# An antibody Fv against a DUF285 domain-containing protein

The target is a DUF285 domain-containing protein from Phocaeicola, possibly one domain of it.

Target sequence: MSKLYKPGSLKELRELVNNETVCLGDIDTSLITDMSWLFCDSKRTDFDGLETWDTSHVTTMERMFLRAKYFNHPIGNWDVSSVTNMECIFCGCSNFISR

Starting antibody, heavy chain (HC) and light chain (LC), each numbered sequentially: VH: QVQLQQSGPGLVKPSGTLSLTCAVSGASITDFLGWSWVRQSPGRGLEWIGGINLIRYATYSPSLKSRVTMSVDQPKNQFSLHLTSVTAADTAVYYCARGNGVFDYWGQGTLVTVSS VL: DIQLTQSPSSLSVSVGDRVTITCRASQAIDDDLAWYQQKPGKAPKLLLYAVDDLQSGVPSRFSGSGSGTDFTLTISSLQPEDFATYYCQHYYSYTFFGGGTKVEIK

The two are predicted to dock like this:
Amino acid sequence: MSKLYKPGSLKELRELVNNETVCLGDIDTSLITDMSWLFCDSKRTDFDGLETWDTSHVTTMERMFLRAKYFNHPIGNWDVSSVTNMECIFCGCSNFISR
Amino acid sequence: QVQLQQSGPGLVKPSGTLSLTCAVSGASITDFLGWSWVRQSPGRGLEWIGGINLIRYATYSPSLKSRVTMSVDQPKNQFSLHLTSVTAADTAVYYCARGNGVFDYWGQGTLVTVSS
Amino acid sequence: DIQLTQSPSSLSVSVGDRVTITCRASQAIDDDLAWYQQKPGKAPKLLLYAVDDLQSGVPSRFSGSGSGTDFTLTISSLQPEDFATYYCQHYYSYTFFGGGTKVEIK
Repeated sequence: MSKLYKPGSLKELRELVNNETVCLGDIDTSLITDMSWLFCDSKRTDFDGLETWDTSHVTTMERMFLRAKYFNHPIGNWDVSSVTNMECIFCGCSNFISR
Repeated sequence: QVQLQQSGPGLVKPSGTLSLTCAVSGASITDFLGWSWVRQSPGRGLEWIGGINLIRYATYSPSLKSRVTMSVDQPKNQFSLHLTSVTAADTAVYYCARGNGVFDYWGQGTLVTVSS
Repeated sequence: DIQLTQSPSSLSVSVGDRVTITCRASQAIDDDLAWYQQKPGKAPKLLLYAVDDLQSGVPSRFSGSGSGTDFTLTISSLQPEDFATYYCQHYYSYTFFGGGTKVEIK
């Protein structure tokens, strides 16, 4: 299955996630090794498609969701085996959606 | 309805290990950001011990970090607390809770007494 | 480390009273502050988070305010079921609780 976008850097990935017209599930993250601060201060309430991201080459998720106050999405199946830094990944995430 | 049910011994000898388990029903452990342990004693009030997130990264209170570990048993939909080298100062009611920052569902509480 | 100081430590009030409880942080914090109600023998119950966001199922007589180091929980008209101990909480990378405020019947 082909995805529409394949960013080669954190900068390119950040531009895509900040674009309202881009579905997160259309992003191929297989080239990304750094996701630090990616959703910092995000006001998103819908993270649909994020669960499909390839995180197997990511080495840092430091503060990836810092103060993403509405973040609560099922990413428990992410492959984080290469990650060595998750400092404060969910700091400031206070809202839940109970299901 | 999400419910948290605690289990584990209520009496632990000094220098031993306190071990508690929290069983989650009504949701999968991977459906939420994190799961925490909080304790309460008459002398100290409420004290956060630590939490473990949905991708199994644990964060512990600095004052307890050297003695505490937390784990998730995803097939059993349970998460656990281990606190080593206990003393009388560790006597408290222990709660598990759902939350990464705020705690919206709590277990029933387990009084753990550290006594010879 | 953030220390939270609640005041008063206890107060005696009557049904219908307006109740104000304060929480002071040892240094300025953003909006990562919550309030809990606890009755004897029970786990705490979340009332408010993010300073002033009301948890689902909590009566509207509970409200929160504050910024910087000073935060307030207000009960606009105390009901019989509101006699309890109230705790503030700061939650960021680490979580800290205030010492509690006991609200008792006069």

Every structure and every binding outcome here is an in silico prediction; nothing has been measured.

## HC T30V/G99D

The first design makes two heavy-chain mutations, T30V in CDR-H1 and G99D in CDR-H3. By the score it is level with the incumbent, which here is the starting antibody, so neither mutation is kept. T30 sits only loosely against target P74, and V30 loses even that. Position 99 has no steady target contact as glycine or as aspartate. The pose shifts: HC R56 now hydrogen-bonds to the backbone of target G76 and W78, while HC V102 and D104 leave target F96 and LC D31 loses its salt bridge with target K69. The likely reading is that these gains and losses roughly cancel.

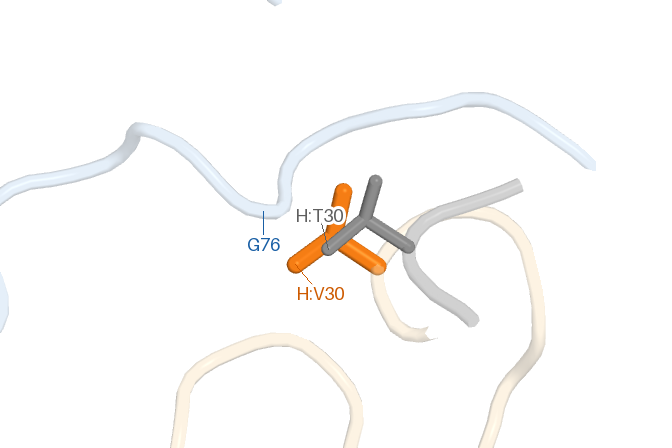
Close-up of HC T30V, with the old side chain in gray, the new one in orange and target residue G76 in blue. Each close-up shows one of several predicted models, with close polar atoms joined by dashes; the text goes by what most predictions agree on, which may be fewer bonds.

## HC D31N/G99A

Next, D31N in CDR-H1 comes together with G99A in CDR-H3. This design is neither a better nor a poorer predicted binder than the incumbent, and the starting antibody stays in place. D31 lies near target N72 without a firm contact; N31 ends up equally loose beside target F96. A99 touches nothing steadily. In a shifted pose, HC L33 reaches target F96, HC I55 reaches target W78, and HC N100 hydrogen-bonds to the backbone of target C93. Against that, HC V102 and D104 lose target F96, and the LC D31 salt bridge with target K69 goes. Again, the trade appears to be even.

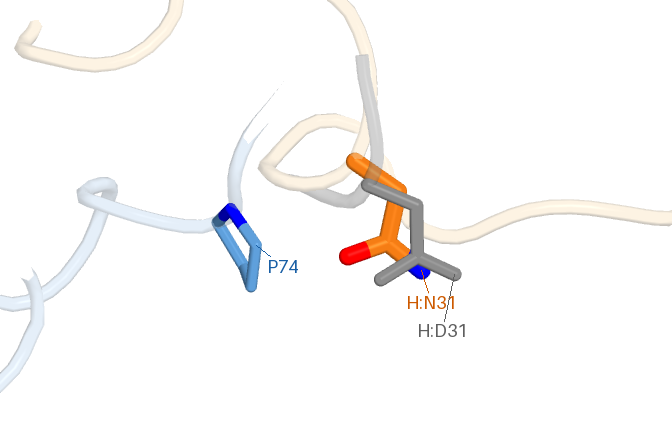
Close-up of HC D31N, with target residue P74 drawn.

## LC Y49M

This design carries a single light-chain mutation, Y49M, at a framework position on the edge of the interface. It scores about the same as the incumbent, and Y49 stays. The tyrosine only brushes target S94 and N95, whereas M49 settles against S94. A flexible, greasy methionine can make that contact, but one small serine probably offers it little to gain.

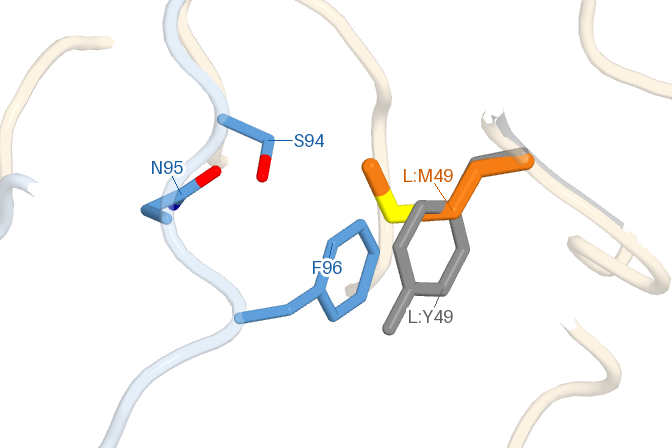
Close-up of LC Y49M, with target residues S94, N95 and F96 drawn.

## HC Y57L

Now Y57L, alone, in CDR-H2. The design is inferior to the incumbent by the score, so the tyrosine stays. Both side chains rest against target M86. Around them, HC L54 loses target F90, while HC L33 gains a hydrogen bond from its backbone to target N72, and HC V102 and LC Y49 both reach target S94. Those contacts don't account for the drop. One inference is that leucine, with neither ring nor hydroxyl, is a thinner partner for this part of the target.

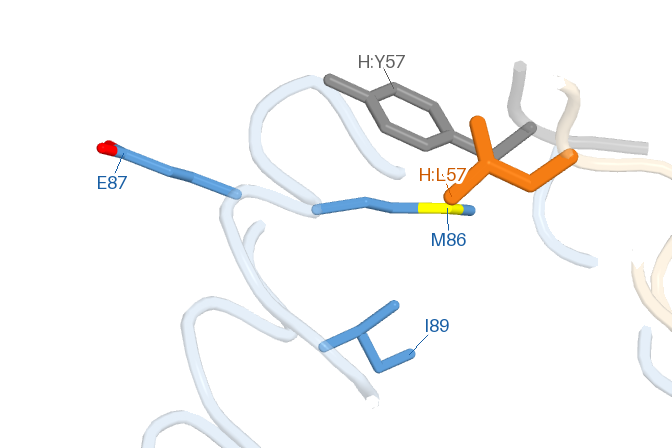
Close-up of HC Y57L, with target residues M86, E87 and I89 drawn.

## HC N53D

A neighbour in CDR-H2 is next: N53D, again alone. This is a far poorer predicted binder than the incumbent, and N53 is retained. In the incumbent, N53 lies against target F90. With D53 the model can't place the antibody on the target with any confidence, so there are no new contacts to interpret. Asparagine and aspartate are nearly the same size. The obvious difference is the negative charge, which is probably unwelcome beside a phenylalanine.

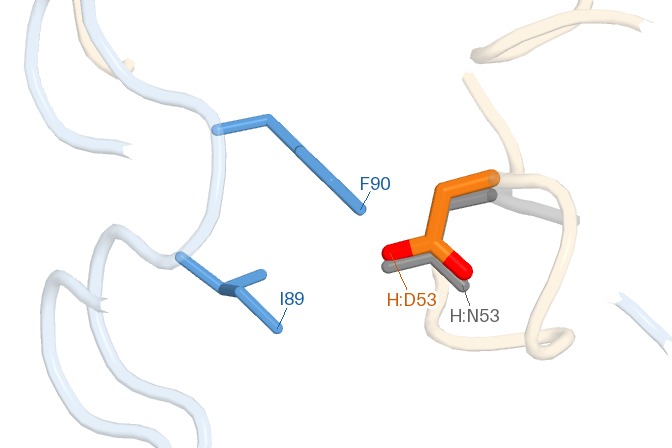
Close-up of HC N53D, with target residues I89 and F90 drawn.

## HC I55F

Staying in CDR-H2, this design makes one mutation, I55F. It is superior to the incumbent by the score and takes its place, so F55 is carried forward. I55 sits against target I75, G76 and M86. F55 keeps I75 and M86, gives up G76, and extends to W78 and V80. Since this mutation stands alone, the gain belongs to it. The larger aromatic side chain plausibly covers more of this greasy patch than isoleucine can.

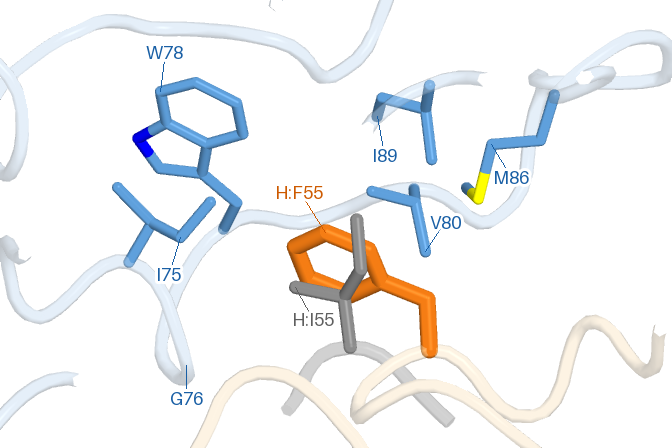
Close-up of HC I55F, with target residues I75, G76, W78, V80, M86 and I89 drawn.

## HC L33G/V102I

With F55 in place, L33G in CDR-H1 is paired with V102I in CDR-H3. By the score the design matches the incumbent, and neither mutation is adopted. L33 contacts target F71, F90 and N95; G33, with no side chain to offer, is only loosely near F90 and F96. I102 keeps V102's contact with target S94. The pose shifts, F55 picks up target G76, and HC N53 loses target F90. Why stripping position 33 costs so little isn't clear from the contacts, and the paired mutation may mask an effect.

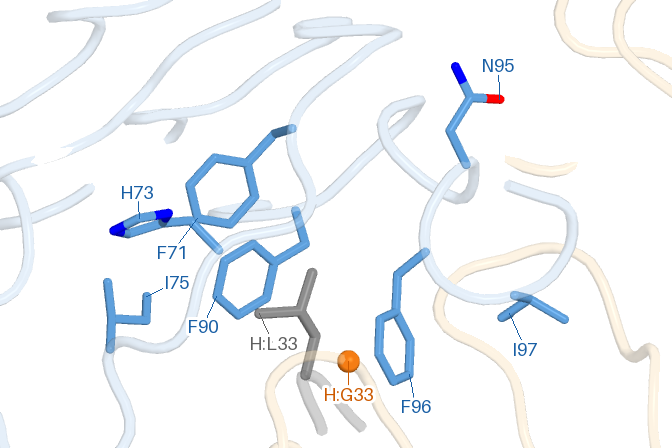
Close-up of HC L33G, with target residues F71, H73, I75, F90, N95, F96 and I97 drawn.

## HC F55V/G99R

Here F55V in CDR-H2 is joined by G99R in CDR-H3. The design is a poorer predicted binder than the incumbent, so F55 and G99 remain. V55 still meets target I75, W78, V80 and M86, just as F55 does, and R99 finds no steady partner. In the shifted pose there are even additions: HC L33 on target F96, HC R56 hydrogen-bonded to the backbone of target G76, and HC Y57 on target V83. The contacts don't explain the result. Valine's smaller bulk is one possible reason, but the arginine can't be excluded.

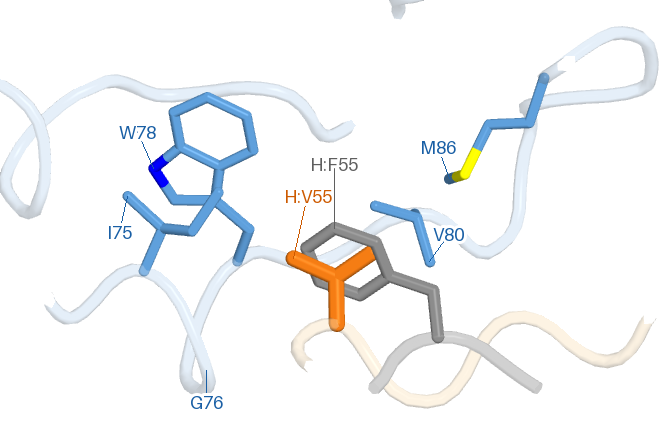
Close-up of HC F55V, with target residues I75, G76, W78, V80 and M86 drawn.

## HC L33Y/V102F

Two aromatic residues go in together: L33Y in CDR-H1 and V102F in CDR-H3. This design is far superior to the incumbent by the score, and both mutations are carried forward. L33 touches target F71, F90 and N95. Y33 holds F71 and F90, adds N72, and hydrogen-bonds to the backbone of target H73. F102 keeps S94 and adds G92. The pose moves too: HC F55 gains target G76, and HC Y57 gains N85 and a hydrogen bond to the backbone of M86, while HC N53 loses F90. Tyrosine's mix of ring and hydroxyl seems to suit this site, though the two mutations can't be credited separately.

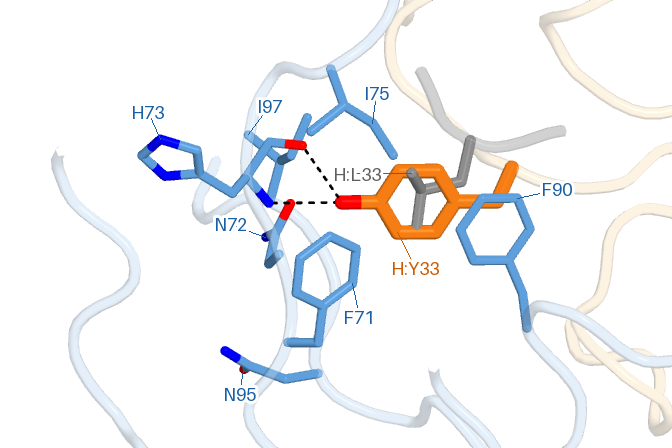
Close-up of HC L33Y, with target residues F71, N72, H73, I75, F90, N95 and I97 drawn.

## HC F32Y

Right beside Y33, this design makes the single mutation F32Y. It is inferior to the incumbent by the score, and F32 stays. On its own, F32 lies against target F96. Y32 looks busier, meeting F71, H73, I75, F90 and F96 and hydrogen-bonding to the backbone of H73 and I75. But Y33 loses F71, F90 and its hydrogen bond to H73, gaining only F96. The added hydroxyl apparently lets Y32 take over its neighbour's partners, with no net benefit.

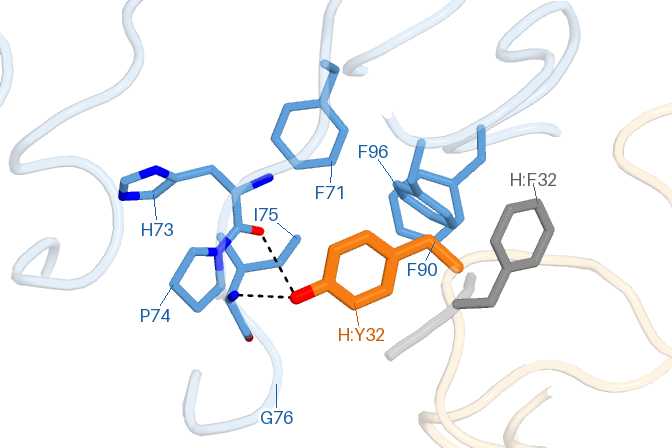
Close-up of HC F32Y, with target residues F71, H73, P74, I75, G76, F90 and F96 drawn.

## HC Y33L/F55L

Leucine now replaces both aromatics, as Y33L in CDR-H1 and F55L in CDR-H2. The result is a poorer predicted binder than the incumbent, and Y33 and F55 are kept. L33 touches target F90 and I97 but gives up F71, N72 and the hydrogen bond to H73. L55 meets the same target residues as F55. Elsewhere, HC Y57 loses its hydrogen bond to M86, and HC N100 exchanges its contacts with G92 and C93 for a hydrogen bond to the backbone of F90; HC N53 regains F90. Leucine can't replace tyrosine's hydroxyl, a likely part of the cost, but the pair isn't separated.

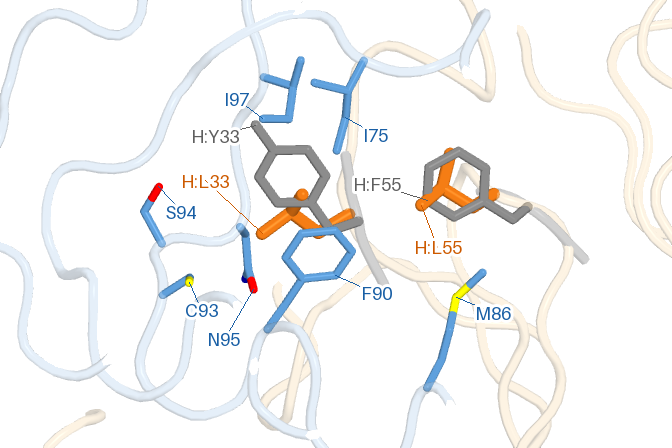
Close-up of HC F55L and Y33L, with target residues I75, M86, F90, C93, S94, N95 and I97 drawn.

## HC G26P

This one is a single mutation at the start of CDR-H1, G26P. The score puts it level with the incumbent, and G26 stays. Neither glycine nor proline has a steady target contact, and no other contact changes. The position probably lies too far from the target to matter directly.

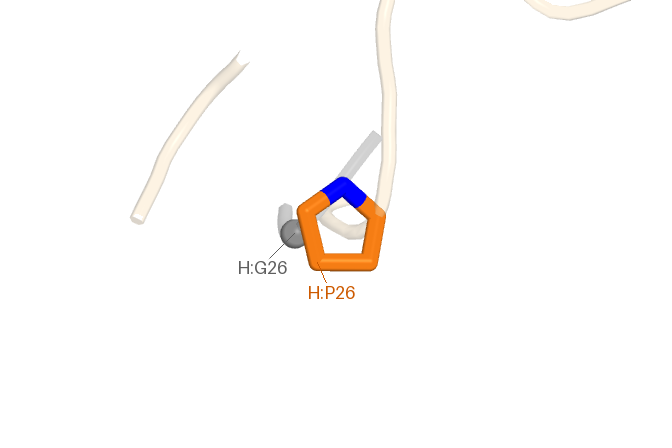
Close-up of HC G26P, with no target residue near enough to be drawn.

## HC Y33P/F55M

Positions 33 and 55 change together again, this time as Y33P and F55M. The design is far inferior to the incumbent by the score, so both aromatics remain. P33 touches target F90 and F96, losing F71, N72 and the hydrogen bond to H73. M55 holds V80 and M86 and adds F90, but drops I75, G76 and W78. Neither replacement has an aromatic ring, which may be the shared problem; how the loss divides between them is unknown.

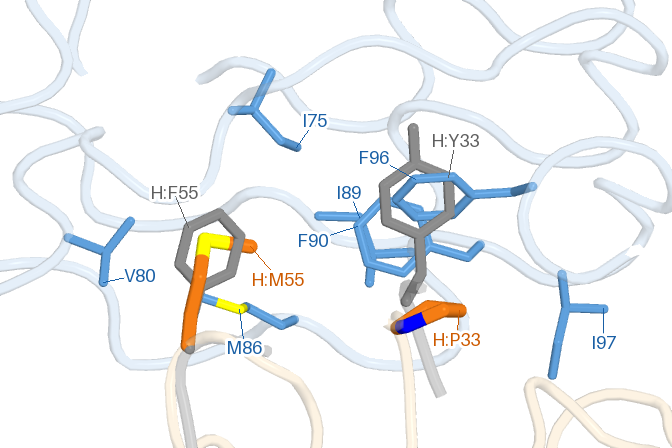
Close-up of HC F55M and Y33P, with target residues I75, V80, M86, I89, F90, F96 and I97 drawn.

## HC R98D/LC Y92Q

This design changes both chains, with HC R98D in CDR-H3 and LC Y92Q in CDR-L3. It is a better predicted binder than the incumbent, and both mutations are carried forward. R98 lies against target F96; D98 instead hydrogen-bonds to N95. LC Y92 reaches target R63 through its backbone, while Q92 hydrogen-bonds to R63 through its side chain and also rests on C88. HC D31 gains F96 and a backbone pairing with I97, and HC Y33 gains the backbone of N72. HC N100 loses C93, and HC F102 loses S94. Plausibly, both new polar side chains help by finding polar partners, but their shares can't be told apart.

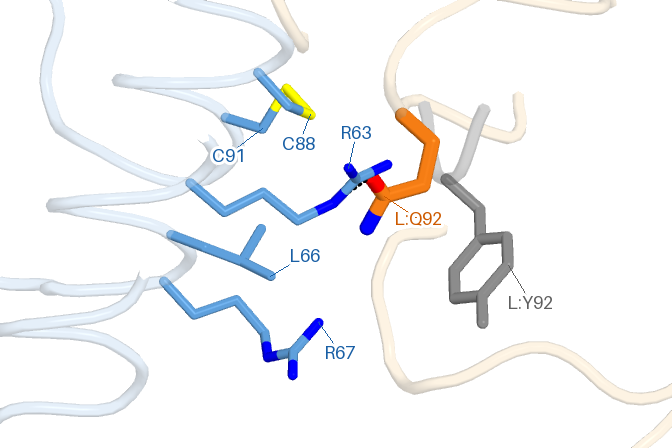
Close-up of LC Y92Q, with target residues R63, L66, R67, C88 and C91 drawn.

## LC D53E/Q92D

Two light-chain mutations follow, D53E in CDR-L2 and Q92D in CDR-L3. The design is on a par with the incumbent by the score, and neither is adopted. E53 keeps D53's salt bridge with target K69, as expected for the same charge on a longer side chain. D92 trades Q92's hydrogen bond to target R63 for a salt bridge, but loses C88. HC D31 also gains a salt bridge with target R99. The extra charge pairing seems to bring no net advantage.

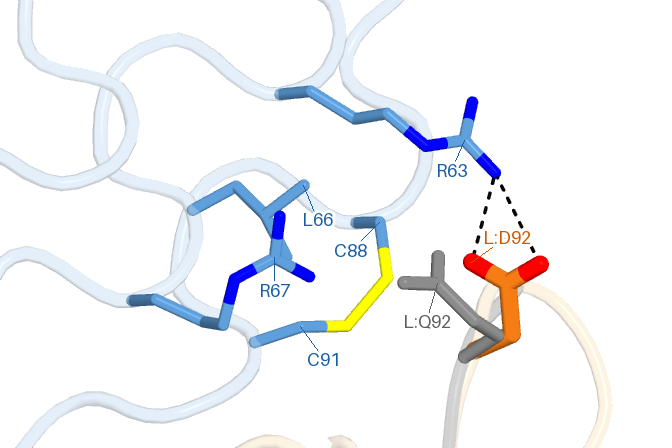
Close-up of LC Q92D, with target residues R63, L66, R67, C88 and C91 drawn.

## HC Y33L/LC S93Y

Y33L returns, now paired with LC S93Y in CDR-L3. This is a far poorer predicted binder than the incumbent, and both original residues stay. L33 keeps target F71, F90, I97 and a backbone pairing with N95, but loses N72 and the side chain's hydrogen bonds to the backbone of N72 and H73. LC Y93 still meets target E87 but no longer R63, and LC Q92 loses R63 and C88. The lost polar contacts on both chains probably matter, in proportions this pair can't reveal.

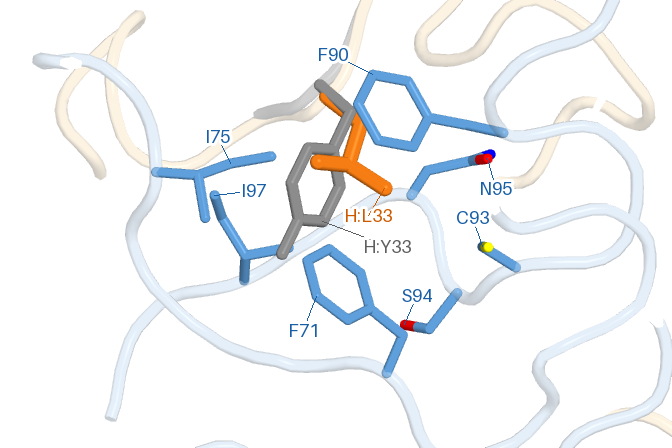
Close-up of HC Y33L, with target residues F71, I75, F90, C93, S94, N95 and I97 drawn.

## The final design

The overall best is the starting antibody with HC L33Y, I55F, R98D and V102F and LC Y92Q. It is far superior to the start by the score, with a confidently predicted interface.

Final sequence: VH: QVQLQQSGPGLVKPSGTLSLTCAVSGASITDFYGWSWVRQSPGRGLEWIGGINLFRYATYSPSLKSRVTMSVDQPKNQFSLHLTSVTAADTAVYYCADGNGFFDYWGQGTLVTVSS VL: DIQLTQSPSSLSVSVGDRVTITCRASQAIDDDLAWYQQKPGKAPKLLLYAVDDLQSGVPSRFSGSGSGTDFTLTISSLQPEDFATYYCQHYQSYTFFGGGTKVEIK

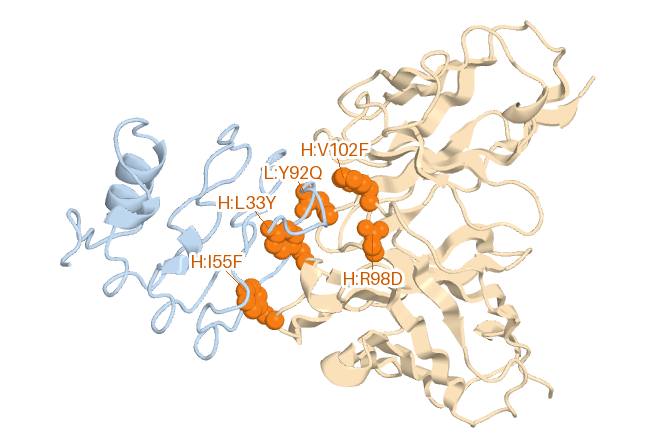
The whole final complex, target in pale blue and binder in pale orange, with the side chains that differ from the start shown as orange spheres.

## What this target wants from a binder

The predictions favor an aromatic heavy-chain core. HC 55 wants phenylalanine against target I75, G76, W78, V80 and M86: its gain over isoleucine is isolated, while valine, leucine and methionine appear only in inferior pairs. HC 33 favors tyrosine, which combines ring contacts with hydrogen bonds to the target backbone. Its gain arrived with V102F, and leucine and proline fare worse in its place, always alongside another mutation.

HC 57 favors tyrosine over leucine near M86. HC 32 favors phenylalanine; a tyrosine there disturbs Y33. HC 53 favors neutral asparagine, and aspartate is the clearest thing to avoid.

Around that core, polar side chains suit the rim. HC D98 and LC Q92 meet target N95 and R63, though they were only tested together. In the final model, LC D30 and D32 pair with target R67, and LC D53 with K69, where glutamate also serves. Adding still more acid, at LC 92, brings no predicted gain.

HC 26 and LC 49 tolerate the changes tried, as HC 30 and 31 seem to within their pairs. They are poor places to look for large predicted gains.